Reading a Nanobody Interface Through Its Side Chains

Start with a glutamate. It sits on a strand of the target, and it is the only charged residue in a site otherwise built from leucine, valine, phenylalanine, methionine, alanine and small polar residues. A buried charge is costly unless something polar meets it, while its nonpolar neighbors ask for the opposite treatment. Any binder landing here has to answer both demands.

The target is a reductase C-terminal domain-containing protein from Sphingopyxis, possibly one domain of it. The binder is a nanobody, which reaches its target mainly through three variable loops. Nobody has tested binding here: the structures and the outcomes alike are computed by a model, not measured.

Target sequence: MLNGANANARTAMAGISSGANELSLRGDPATGAFSVFCFRDRRLLAVESVNRPQDQRAARKLILTQGLTPDQARDEDADLRAITAVRQECIGA

Starting nanobody: QVQLQESGGGLVQPGGSLRLSCAASGTFSDFIYLGWYRQAPGKERELVASISLLGSQNYAESVEGRFTISRDNVKNTLYLQMNSLKPEDTAMYYCRDWIRSSWGQGTQVTVSS

Predicted starting complex, target first:
């Protein structure tokens, strides 16, 4: 829930969350910095963020490429930019 | 852990209105993704309406135009305004926090003449 205590919170949305049937939380709402990744049948539909511009910078590409899983979305150790650029690192064989 | 308590149900004539409330209580009062579900006797629970983190609303086709979901972030309360009620809206209504997968105990809505 958005809380009035974070009156200067920066919010942003990529995609459209209508029809979502699975959500992954990235970040911690108690800190005021988090994103909700909205999936339908493991297909990423939307990312809604509070004070996490880094998630939003990756979001449109993640939605287009569909390389992100719900588990990766909730794993704060996963590098979302690297996932969108997987051909550069994971394939660099 | 968030605890959810529904209220506002009752018996109403067809065409009538009710407003359901879902109040949060417990250790934390943060709702991220909230929804109203309903379950008629002998049927599965179905999503009626939801409101996303940033306020985007989603409705089941059967209630669109008649029901309105909203929330009050100061009171940590979710509402469902139900207008133009029909007998087929008769069900136990539940609120749910999608992230924590919590359910309330439900509030009965009965629409009959």
């Amino acid at each position: 829930m958005l809380n009035g205590a974070n009156a200067n919170a920066r919010t942003a949305m990529a995609g459209i969350s209508s029809g979502a049937n699975e959500l992954s939380l990235r970040g911690d709402p108690a800190t005021g910095a988090f994103s909700v990744f909205c999936f339908r049948d493991r297909r990423l539909l939307a990312v809604e963020s509070v004070n996490r511009p880094q998630d939003q910078r990756a979001a449109r590409k993640l939605i287009l490429t569909q390389g992100l899983t719900p588990d990766q979305a909730r794993d704060e150790d996963a590098d979302l930019r690297a996932i969108t650029a997987v051909r550069q690192e994971c394939i660099g064989a | 852990q968030v605890q959810l308590q529904e209220s506002g149900g009752g018996l109403v004539q067809p065409g009538g209105s009710l407003r359901l409330s879902c109040a949060a209580s417990g250790t934390f009062s943060d709702f991220i993704y909230l929804g109203w579900y309903r379950q008629a006797p002998g049927k599965e629970r179905e999503l009626v309406a939801s409101i996303s983190l940033l306020g985007s609303q989603n409705y089941a086709e059967s209630v669109e135009g008649r029901f309105t979901i909203s929330r009050d972030n100061v009171k940590n309360t979710l509402y469902l305004q139900m207008n133009s009620l029909k007998p087929e809206d008769t069900a136990m209504y539940y609120c749910r926090d999608w992230i924590r997968s919590s359910w309330g105990q439900g509030t009965q809505v009965t629409v009959s003449s």

Residues are numbered straight along each chain, not by an antibody scheme. The glutamate is Glu48. Around it lie the strand residues Leu23, Leu25, Phe34, Val36 and Val50, and a loop running from Ile16 to Ala20. The best design at any moment is the parent, and every variant is built from it and compared with it.

The opening variant combines L53A and N58D, both in the binder's second loop. The model cannot place the starting nanobody reliably, so neither Leu53 nor Asn58 has a contact we can trust. The pair is predicted to be damaging, and the parent stays as it is. The variant has no reliable pose either, so contacts cannot explain the result. What we can say is that alanine offers much less nonpolar surface than leucine, which may matter.

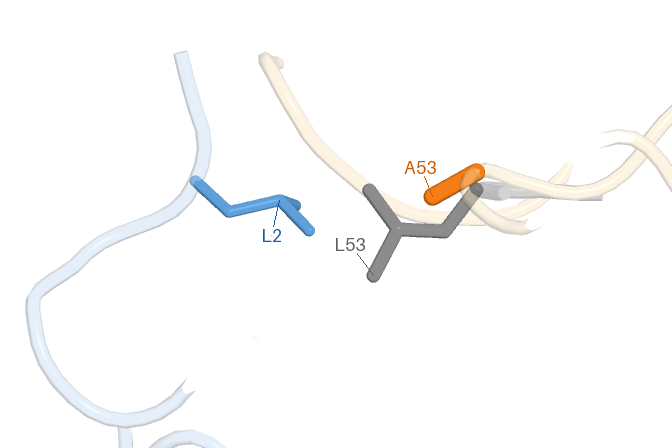
L53A in close-up, with the old binder laid onto the new pose: old side chain gray, new one orange, and the target's Leu2 in blue. In every panel, a dashed line is a polar contact in that particular model; a bond that most other predictions lack is treated as absent in the text.

Next come I32Q in the first loop and I99Y in the third. Again, the parent gives no dependable contacts for Ile32 or Ile99. Predicted affinity is lower, and neither edit is kept. The new pose is just as uncertain. Glutamine swaps a nonpolar side chain for a polar one, a plausible cost at a greasy site, but the two edits cannot be separated.

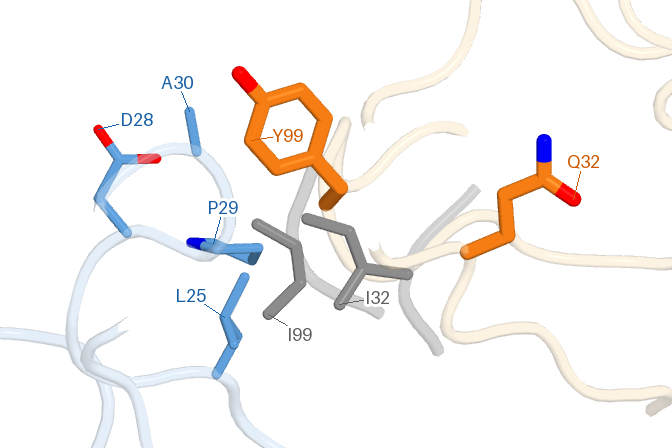
I99Y and I32Q in close-up, the old binder laid onto the new pose, with the target's Leu25, Asp28, Pro29 and Ala30.

Now a triple: F31Y in the first loop, with S56N and N58E in the second. The old residues still have no trustworthy contacts. This variant is predicted to be strongly advantageous, and all three edits carry forward into a new parent. The pose is now well defined. Binder Tyr31 packs against the target's Leu2, Asn6, Gly32, Phe34 and Val50 and hydrogen bonds to Asn6. Asn56 hydrogen bonds to Ser17 and Ser18, and the Glu58 side chain bonds to the backbone of Gly19 while resting on Ser18. Polar side chains probably suit this serine-rich loop, though the three edits share the credit.

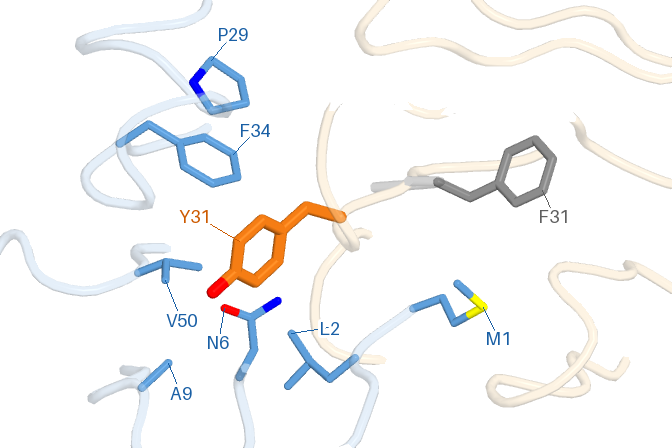
F31Y in close-up, the old binder laid onto the new pose, with the target's Met1, Leu2, Asn6, Ala9, Pro29, Phe34 and Val50.

With a defined pose, we can ask what each residue does before we change it. Y33R replaces a tyrosine that packs on the target's Leu23 and Val36; W98M replaces a tryptophan lying on Ala20, Asn21 and Leu23. Predicted affinity is far lower, and the parent is retained. The reliable pose disappears, leaving no new contacts to read. Arginine's positive charge is likely a poor match for Leu23 and Val36, but the methionine may contribute too.

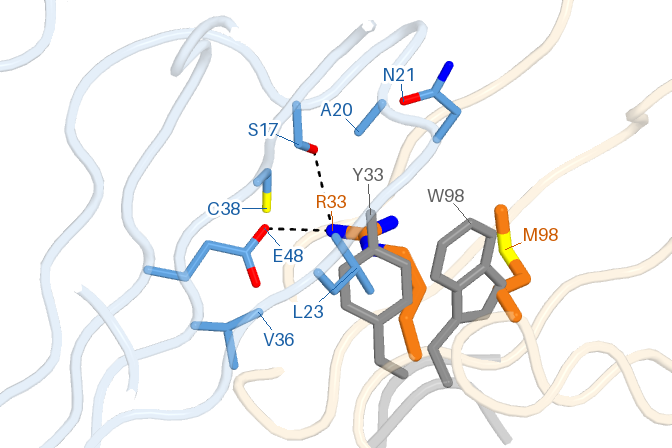
Y33R and W98M in close-up, with the target's Ser17, Ala20, Asn21, Leu23, Val36, Cys38 and Glu48.

Y31R and N56S come together next. In the parent, Tyr31 packs around Leu2, Phe34 and Val50 and bonds to Asn6, while Asn56 bonds to Ser17 and Ser18. The model rates this pair as severely damaging, so the parent is unchanged. Once more there is no dependable pose. Arginine gives up the aromatic ring and brings a charge to a largely nonpolar patch, which may be the problem; the share due to serine is unknown.

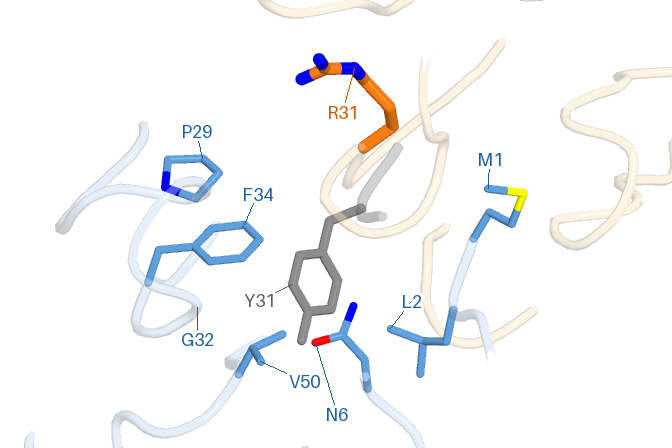
Y31R in close-up, the variant laid onto the earlier design's pose, with the target's Met1, Leu2, Asn6, Pro29, Gly32, Phe34 and Val50.

What if position 31 stays aromatic? Y31W does that, paired with L53F. Leu53 packs on Phe34, Val36 and Glu48, and its backbone hydrogen bonds to Glu48. The outcome is a steep predicted loss, and neither edit is adopted. No confident contacts replace the old ones. Both new side chains are bulkier, so crowding is a reasonable guess, though not one the model shows directly.

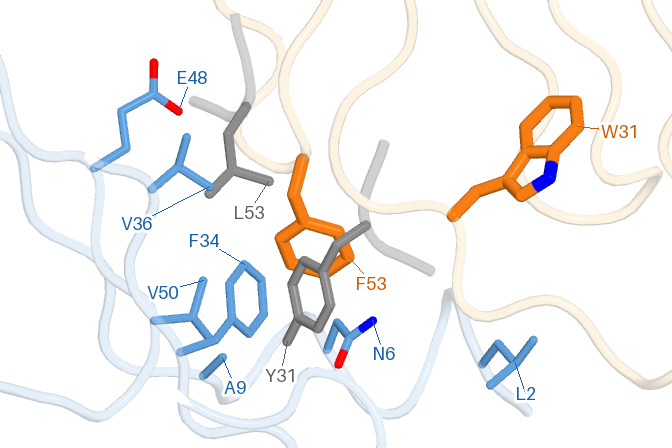
L53F and Y31W in close-up, with the target's Leu2, Asn6, Ala9, Phe34, Val36, Glu48 and Val50.

The next variant stays in the second loop: S52T, L54M and N56H. Ser52 hydrogen bonds to Glu48. Leu54 packs on Thr11, Ala12, Met13 and Glu48 and adds a backbone hydrogen bond to Glu48. Asn56 holds Ser17 and Ser18. Predicted affinity falls sharply, and the parent stands. The pose is lost. Threonine keeps a hydroxyl, methionine is still nonpolar and histidine can still hydrogen bond, so broad chemical type does not explain the result, and no single edit can be blamed.

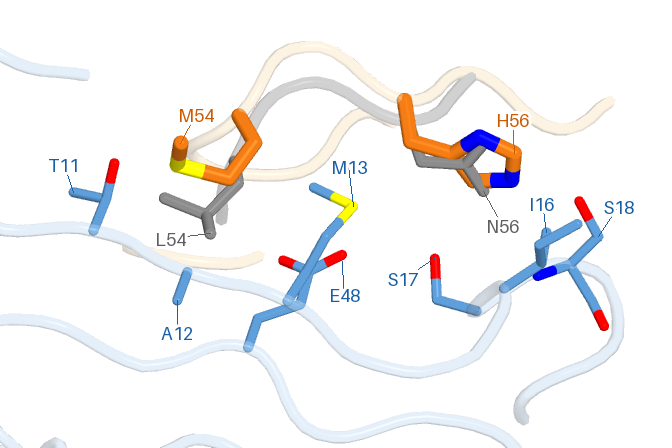
L54M and N56H in close-up, the variant laid onto the earlier design's pose, with the target's Thr11, Ala12, Met13, Ile16, Ser17, Ser18 and Glu48.

Here the two neighboring leucines change together, L53F with L54R. In the parent, Leu53 covers Phe34 and Val36, Leu54 covers Thr11, Ala12 and Met13, and both backbones bond to Glu48. This, too, is predicted to be highly damaging, and the parent does not move. No reliable contacts remain. Arginine might look attractive beside a glutamate, yet any benefit from opposite charges does not rescue the pair; its charge probably sits badly against Ala12 and Met13.

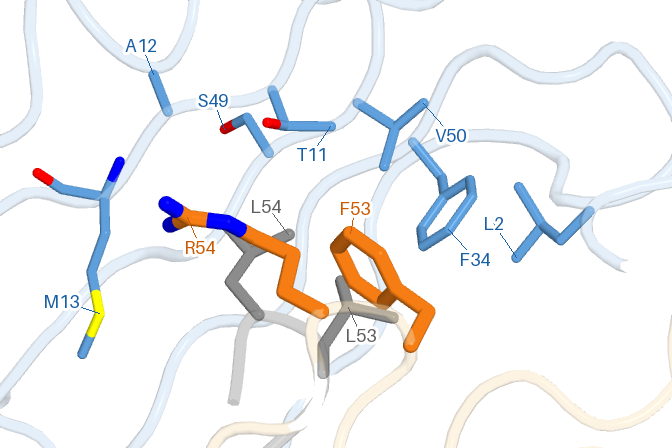
L53F and L54R in close-up, with the target's Leu2, Thr11, Ala12, Met13, Phe34, Ser49 and Val50.

I32L and Y33L are gentler on paper, since both new residues are nonpolar. Ile32 only grazes Met1, while Tyr33 packs on Leu23 and Val36. Even so, the model expects a large drop in affinity, and the edits are set aside. The pose is again undefined. Leucine can offer nonpolar surface but no aromatic ring, so the ring at position 33 may matter, with the caveat that Ile32 changes as well.

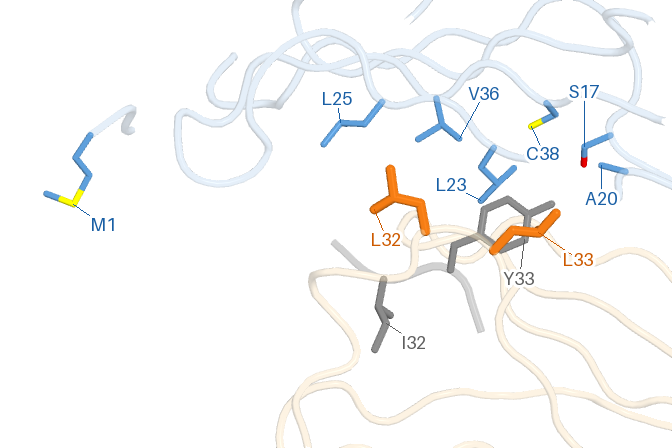
Y33L and I32L in close-up, with the target's Met1, Ser17, Ala20, Leu23, Leu25, Val36 and Cys38.

Y33D, L53N and L54F strike three packing residues at once: Tyr33 on Leu23 and Val36, Leu53 on Phe34 and Val36, Leu54 on Thr11, Ala12 and Met13. Far lower predicted affinity follows, and the parent remains. Nothing dependable is left of the pose. A charged aspartate and a polar asparagine are likely poor partners for those nonpolar strands, although the phenylalanine cannot be cleared.

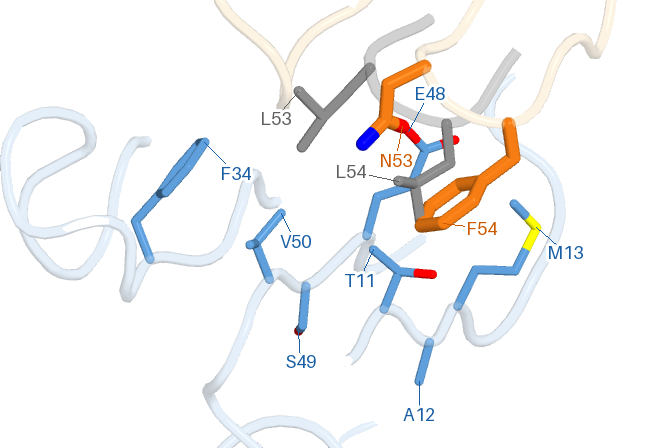
L54F and L53N in close-up, the variant laid onto the earlier design's pose, with the target's Thr11, Ala12, Met13, Phe34, Glu48, Ser49 and Val50.

S29G, I32L and L54V are all modest changes. Ser29 just brushes Pro29 and Ile32 brushes Met1; Leu54 is the one with substantial packing, on Thr11, Ala12, Met13 and Glu48. The combination is nonetheless predicted to be heavily damaging, and none of it is kept. The model offers no firm pose. Valine is shorter than leucine and may fill that surface less well, but this remains a guess among three edits.

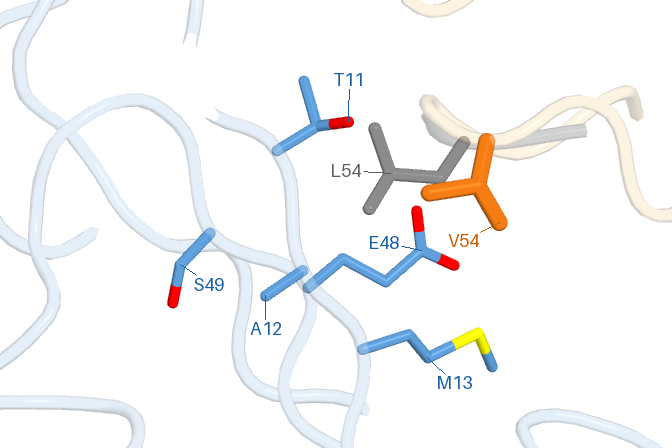
L54V in close-up, with the target's Thr11, Ala12, Met13, Glu48 and Ser49.

Y33K and E58D follow. Tyr33 packs on Leu23 and Val36; the Glu58 side chain packs on Ser18 and bonds to Gly19's backbone. A large loss is predicted, so the parent holds. There are no trustworthy new contacts. Lysine puts a charge against nonpolar residues, the likelier difficulty, while aspartate keeps glutamate's charge on a shorter side chain.

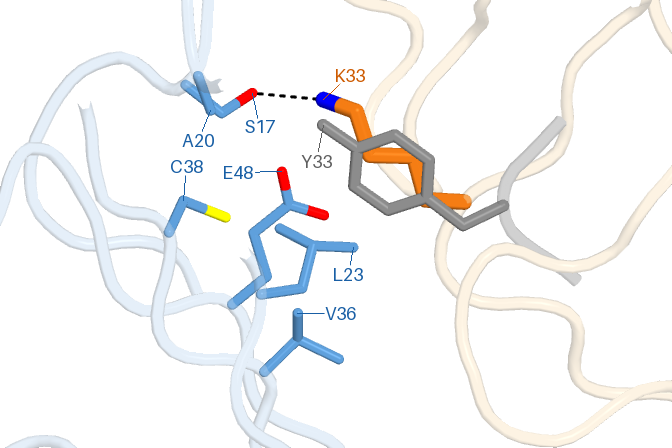
Y33K in close-up, with the target's Ser17, Ala20, Leu23, Val36, Cys38 and Glu48.

Turn to the third loop, with W98R and R100Y. Trp98 packs on Ala20, Asn21 and Leu23, and Arg100 has no lasting contact with the target. The pair is predicted to be advantageous, and both edits enter the new parent. The Arg98 side chain now hydrogen bonds to the backbone of Ala20, and Tyr100 packs on Leu25. Trading a broad ring for a polar, charged side chain seems to suit the exposed backbone here, while Tyr100 may help through its nonpolar ring.

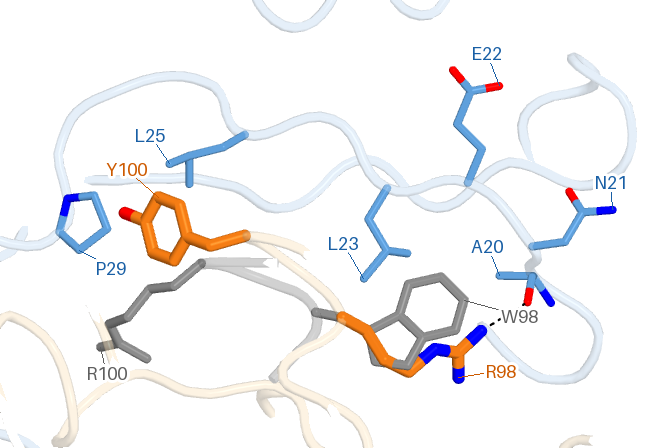
W98R and R100Y in close-up, with the target's Ala20, Asn21, Glu22, Leu23, Leu25 and Pro29.

D30S and Y33F are next, both in the first loop. Asp30 skims Asn3 and Ala5. Tyr33 now hydrogen bonds to Ser17 as well as packing on Leu23 and Val36. Predicted affinity is higher, and both edits are carried forward. Ser30 lightly touches Met1, Leu2 and Asn3, while Phe33 packs on Ser17 and Leu23 without the hydrogen bond. The binder's Asn73 also loses its bond to Leu2's backbone and its packing on Asn3. Contacts alone therefore do not account for the gain; a less polar ring facing Leu23 may be part of it.

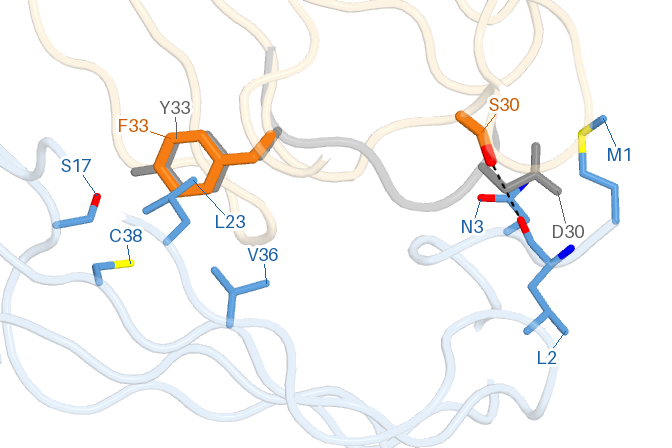
Y33F and D30S in close-up, with the target's Met1, Leu2, Asn3, Ser17, Leu23, Val36 and Cys38.

Y31I and S52L test a residue that now merely grazes Phe34 and one that hydrogen bonds to Glu48. The variant is predicted to be severely damaging, and the parent is kept. Ile31 has no stable contact, Leu52 packs on Ser17 instead, and the whole pose shifts. Phe33 leaves Leu23 for Pro29 and Phe34, Arg98 moves onto Leu23, and Leu54 loses Ala12 and its backbone bond to Glu48. Leucine cannot replace serine's hydrogen bond, which leaves Glu48 less well met and is a likely part of the cost.

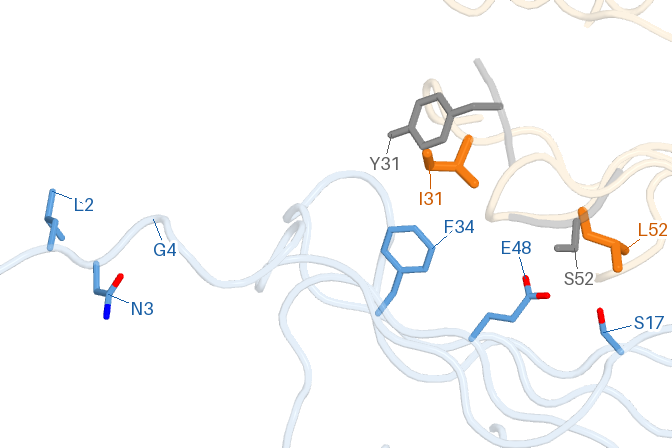
Y31I and S52L in close-up, with the target's Leu2, Asn3, Gly4, Ser17, Phe34 and Glu48.

S29I, E58D and R98L span all the loops' edges. Ser29 barely reaches Met1, Glu58 bonds to Gly19's backbone, and Arg98 bonds to Ala20's. Affinity is predicted to be far lower, and the parent is unaltered. Asp58 keeps both its packing and its bond, Ile29 has no steady contact, and Leu98 only skims Leu23. The clearest change is the lost bond to Ala20, which nonpolar leucine cannot make, though the edits remain entangled.

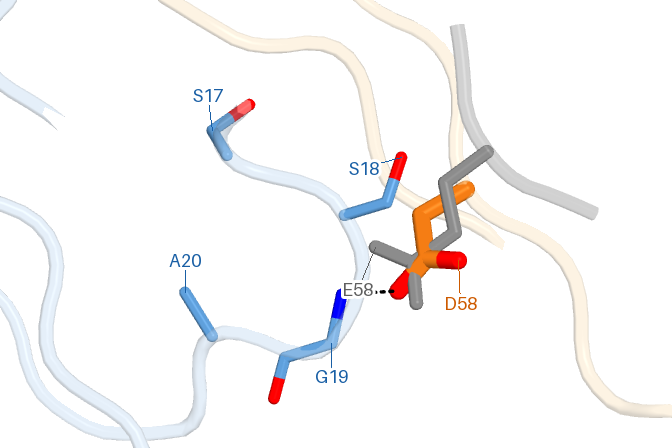
E58D in close-up, with the target's Ser17, Ser18, Gly19 and Ala20.

G26P and F33I return to the first loop. Gly26 touches nothing steadily, and Phe33 packs on Ser17 and Leu23. The model calls this pair damaging, and the parent stays. Ile33 packs on Leu23 and Val36, so nonpolar contact survives, but Asn56 loses its hydrogen bonds to Ser17 and Ser18. Losing the aromatic ring may be one cause; proline's stiffer backbone may be another.

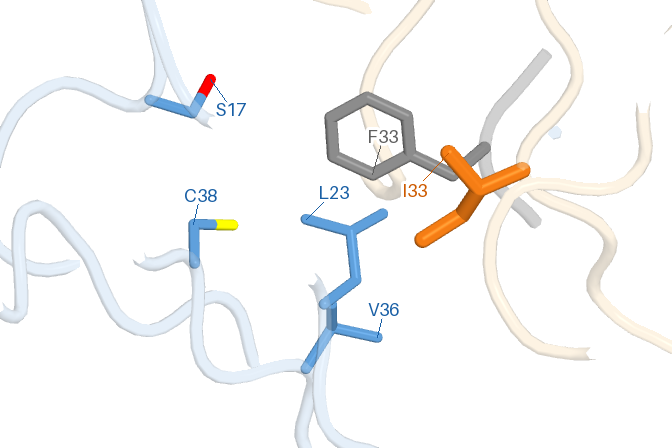
F33I in close-up, with the target's Ser17, Leu23, Val36 and Cys38.

Y31D, L53I and N56S come as a set. Tyr31 grazes Phe34; Leu53 packs on Phe34, Val36, Glu48 and Val50 with a backbone bond to Glu48; Asn56 bonds to Ser17 and Ser18. Predicted affinity is much lower, and no edit is retained. Asp31 has no steady contact, Ile53 keeps its backbone bond but loses Val50, and Ser56 only brushes Met13 and Glu48. The shorter serine no longer makes Asn56's bonds, a probable contributor rather than a proven cause.

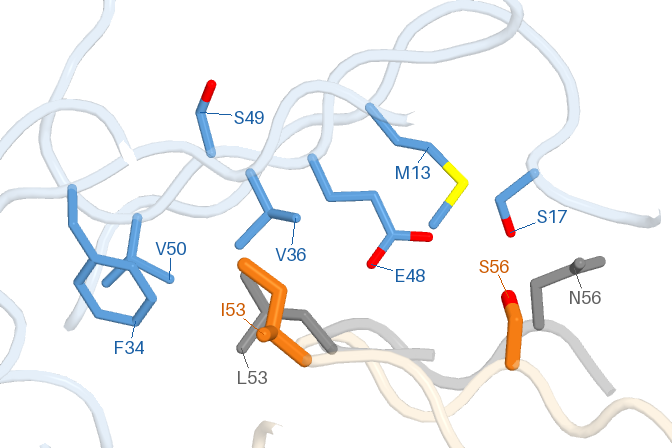
L53I and N56S in close-up, with the target's Met13, Ser17, Phe34, Val36, Glu48, Ser49 and Val50.

That leaves the parent from D30S and Y33F as the overall best. Relative to the start it carries D30S, F31Y, Y33F, S56N, N58E, W98R and R100Y, and its predicted affinity is far higher.

Final nanobody: QVQLQESGGGLVQPGGSLRLSCAASGTFSSYIFLGWYRQAPGKERELVASISLLGNQEYAESVEGRFTISRDNVKNTLYLQMNSLKPEDTAMYYCRDRIYSSWGQGTQVTVSS

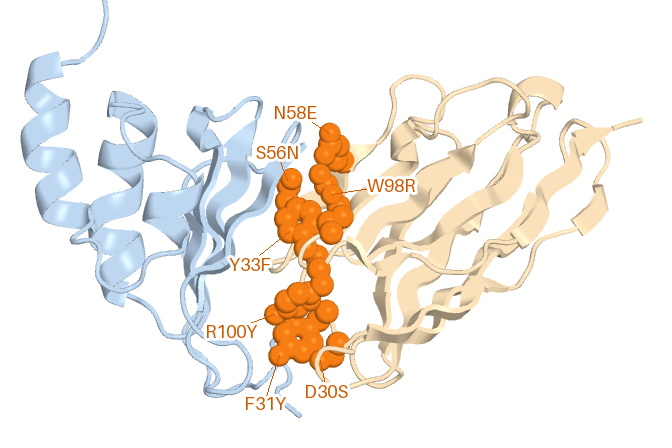
The whole final complex, target pale blue and binder pale orange, with the side chains that differ from the start as orange spheres.

So what does this target want from a binder? The predictions favor a second loop that answers Glu48 with hydrogen bonds, from the Ser52 side chain and the backbones of Leu53 and Leu54, while those two leucines cover the nonpolar surface on either side. Every replacement tried at these three positions is in a variant with lower predicted affinity, even conservative ones, so they are best left alone, although no edit was tested by itself.

Along the Ser17 to Ala20 loop, polar side chains look right: Asn56 for the serines, Glu58 for Gly19's backbone, Arg98 for Ala20's. Aspartate at 58 can keep the same contacts, so its cost is unresolved. At position 33, facing Leu23, the predictions favor an aromatic ring, with phenylalanine in the best design; charged residues, leucine and isoleucine all appear in losing variants. Ile99 packs on Leu23, Leu25 and Val36, which argues for a nonpolar side chain there, and Ile32 rests on Pro29.

Tyr31 is the open question. It touches little in the final pose, yet arginine, tryptophan, isoleucine and aspartate there all come with large predicted losses, always beside other edits. Keeping tyrosine is the cautious choice. Above all, the predictions advise against placing charge on the nonpolar strands or giving up the hydrogen bonds to Glu48.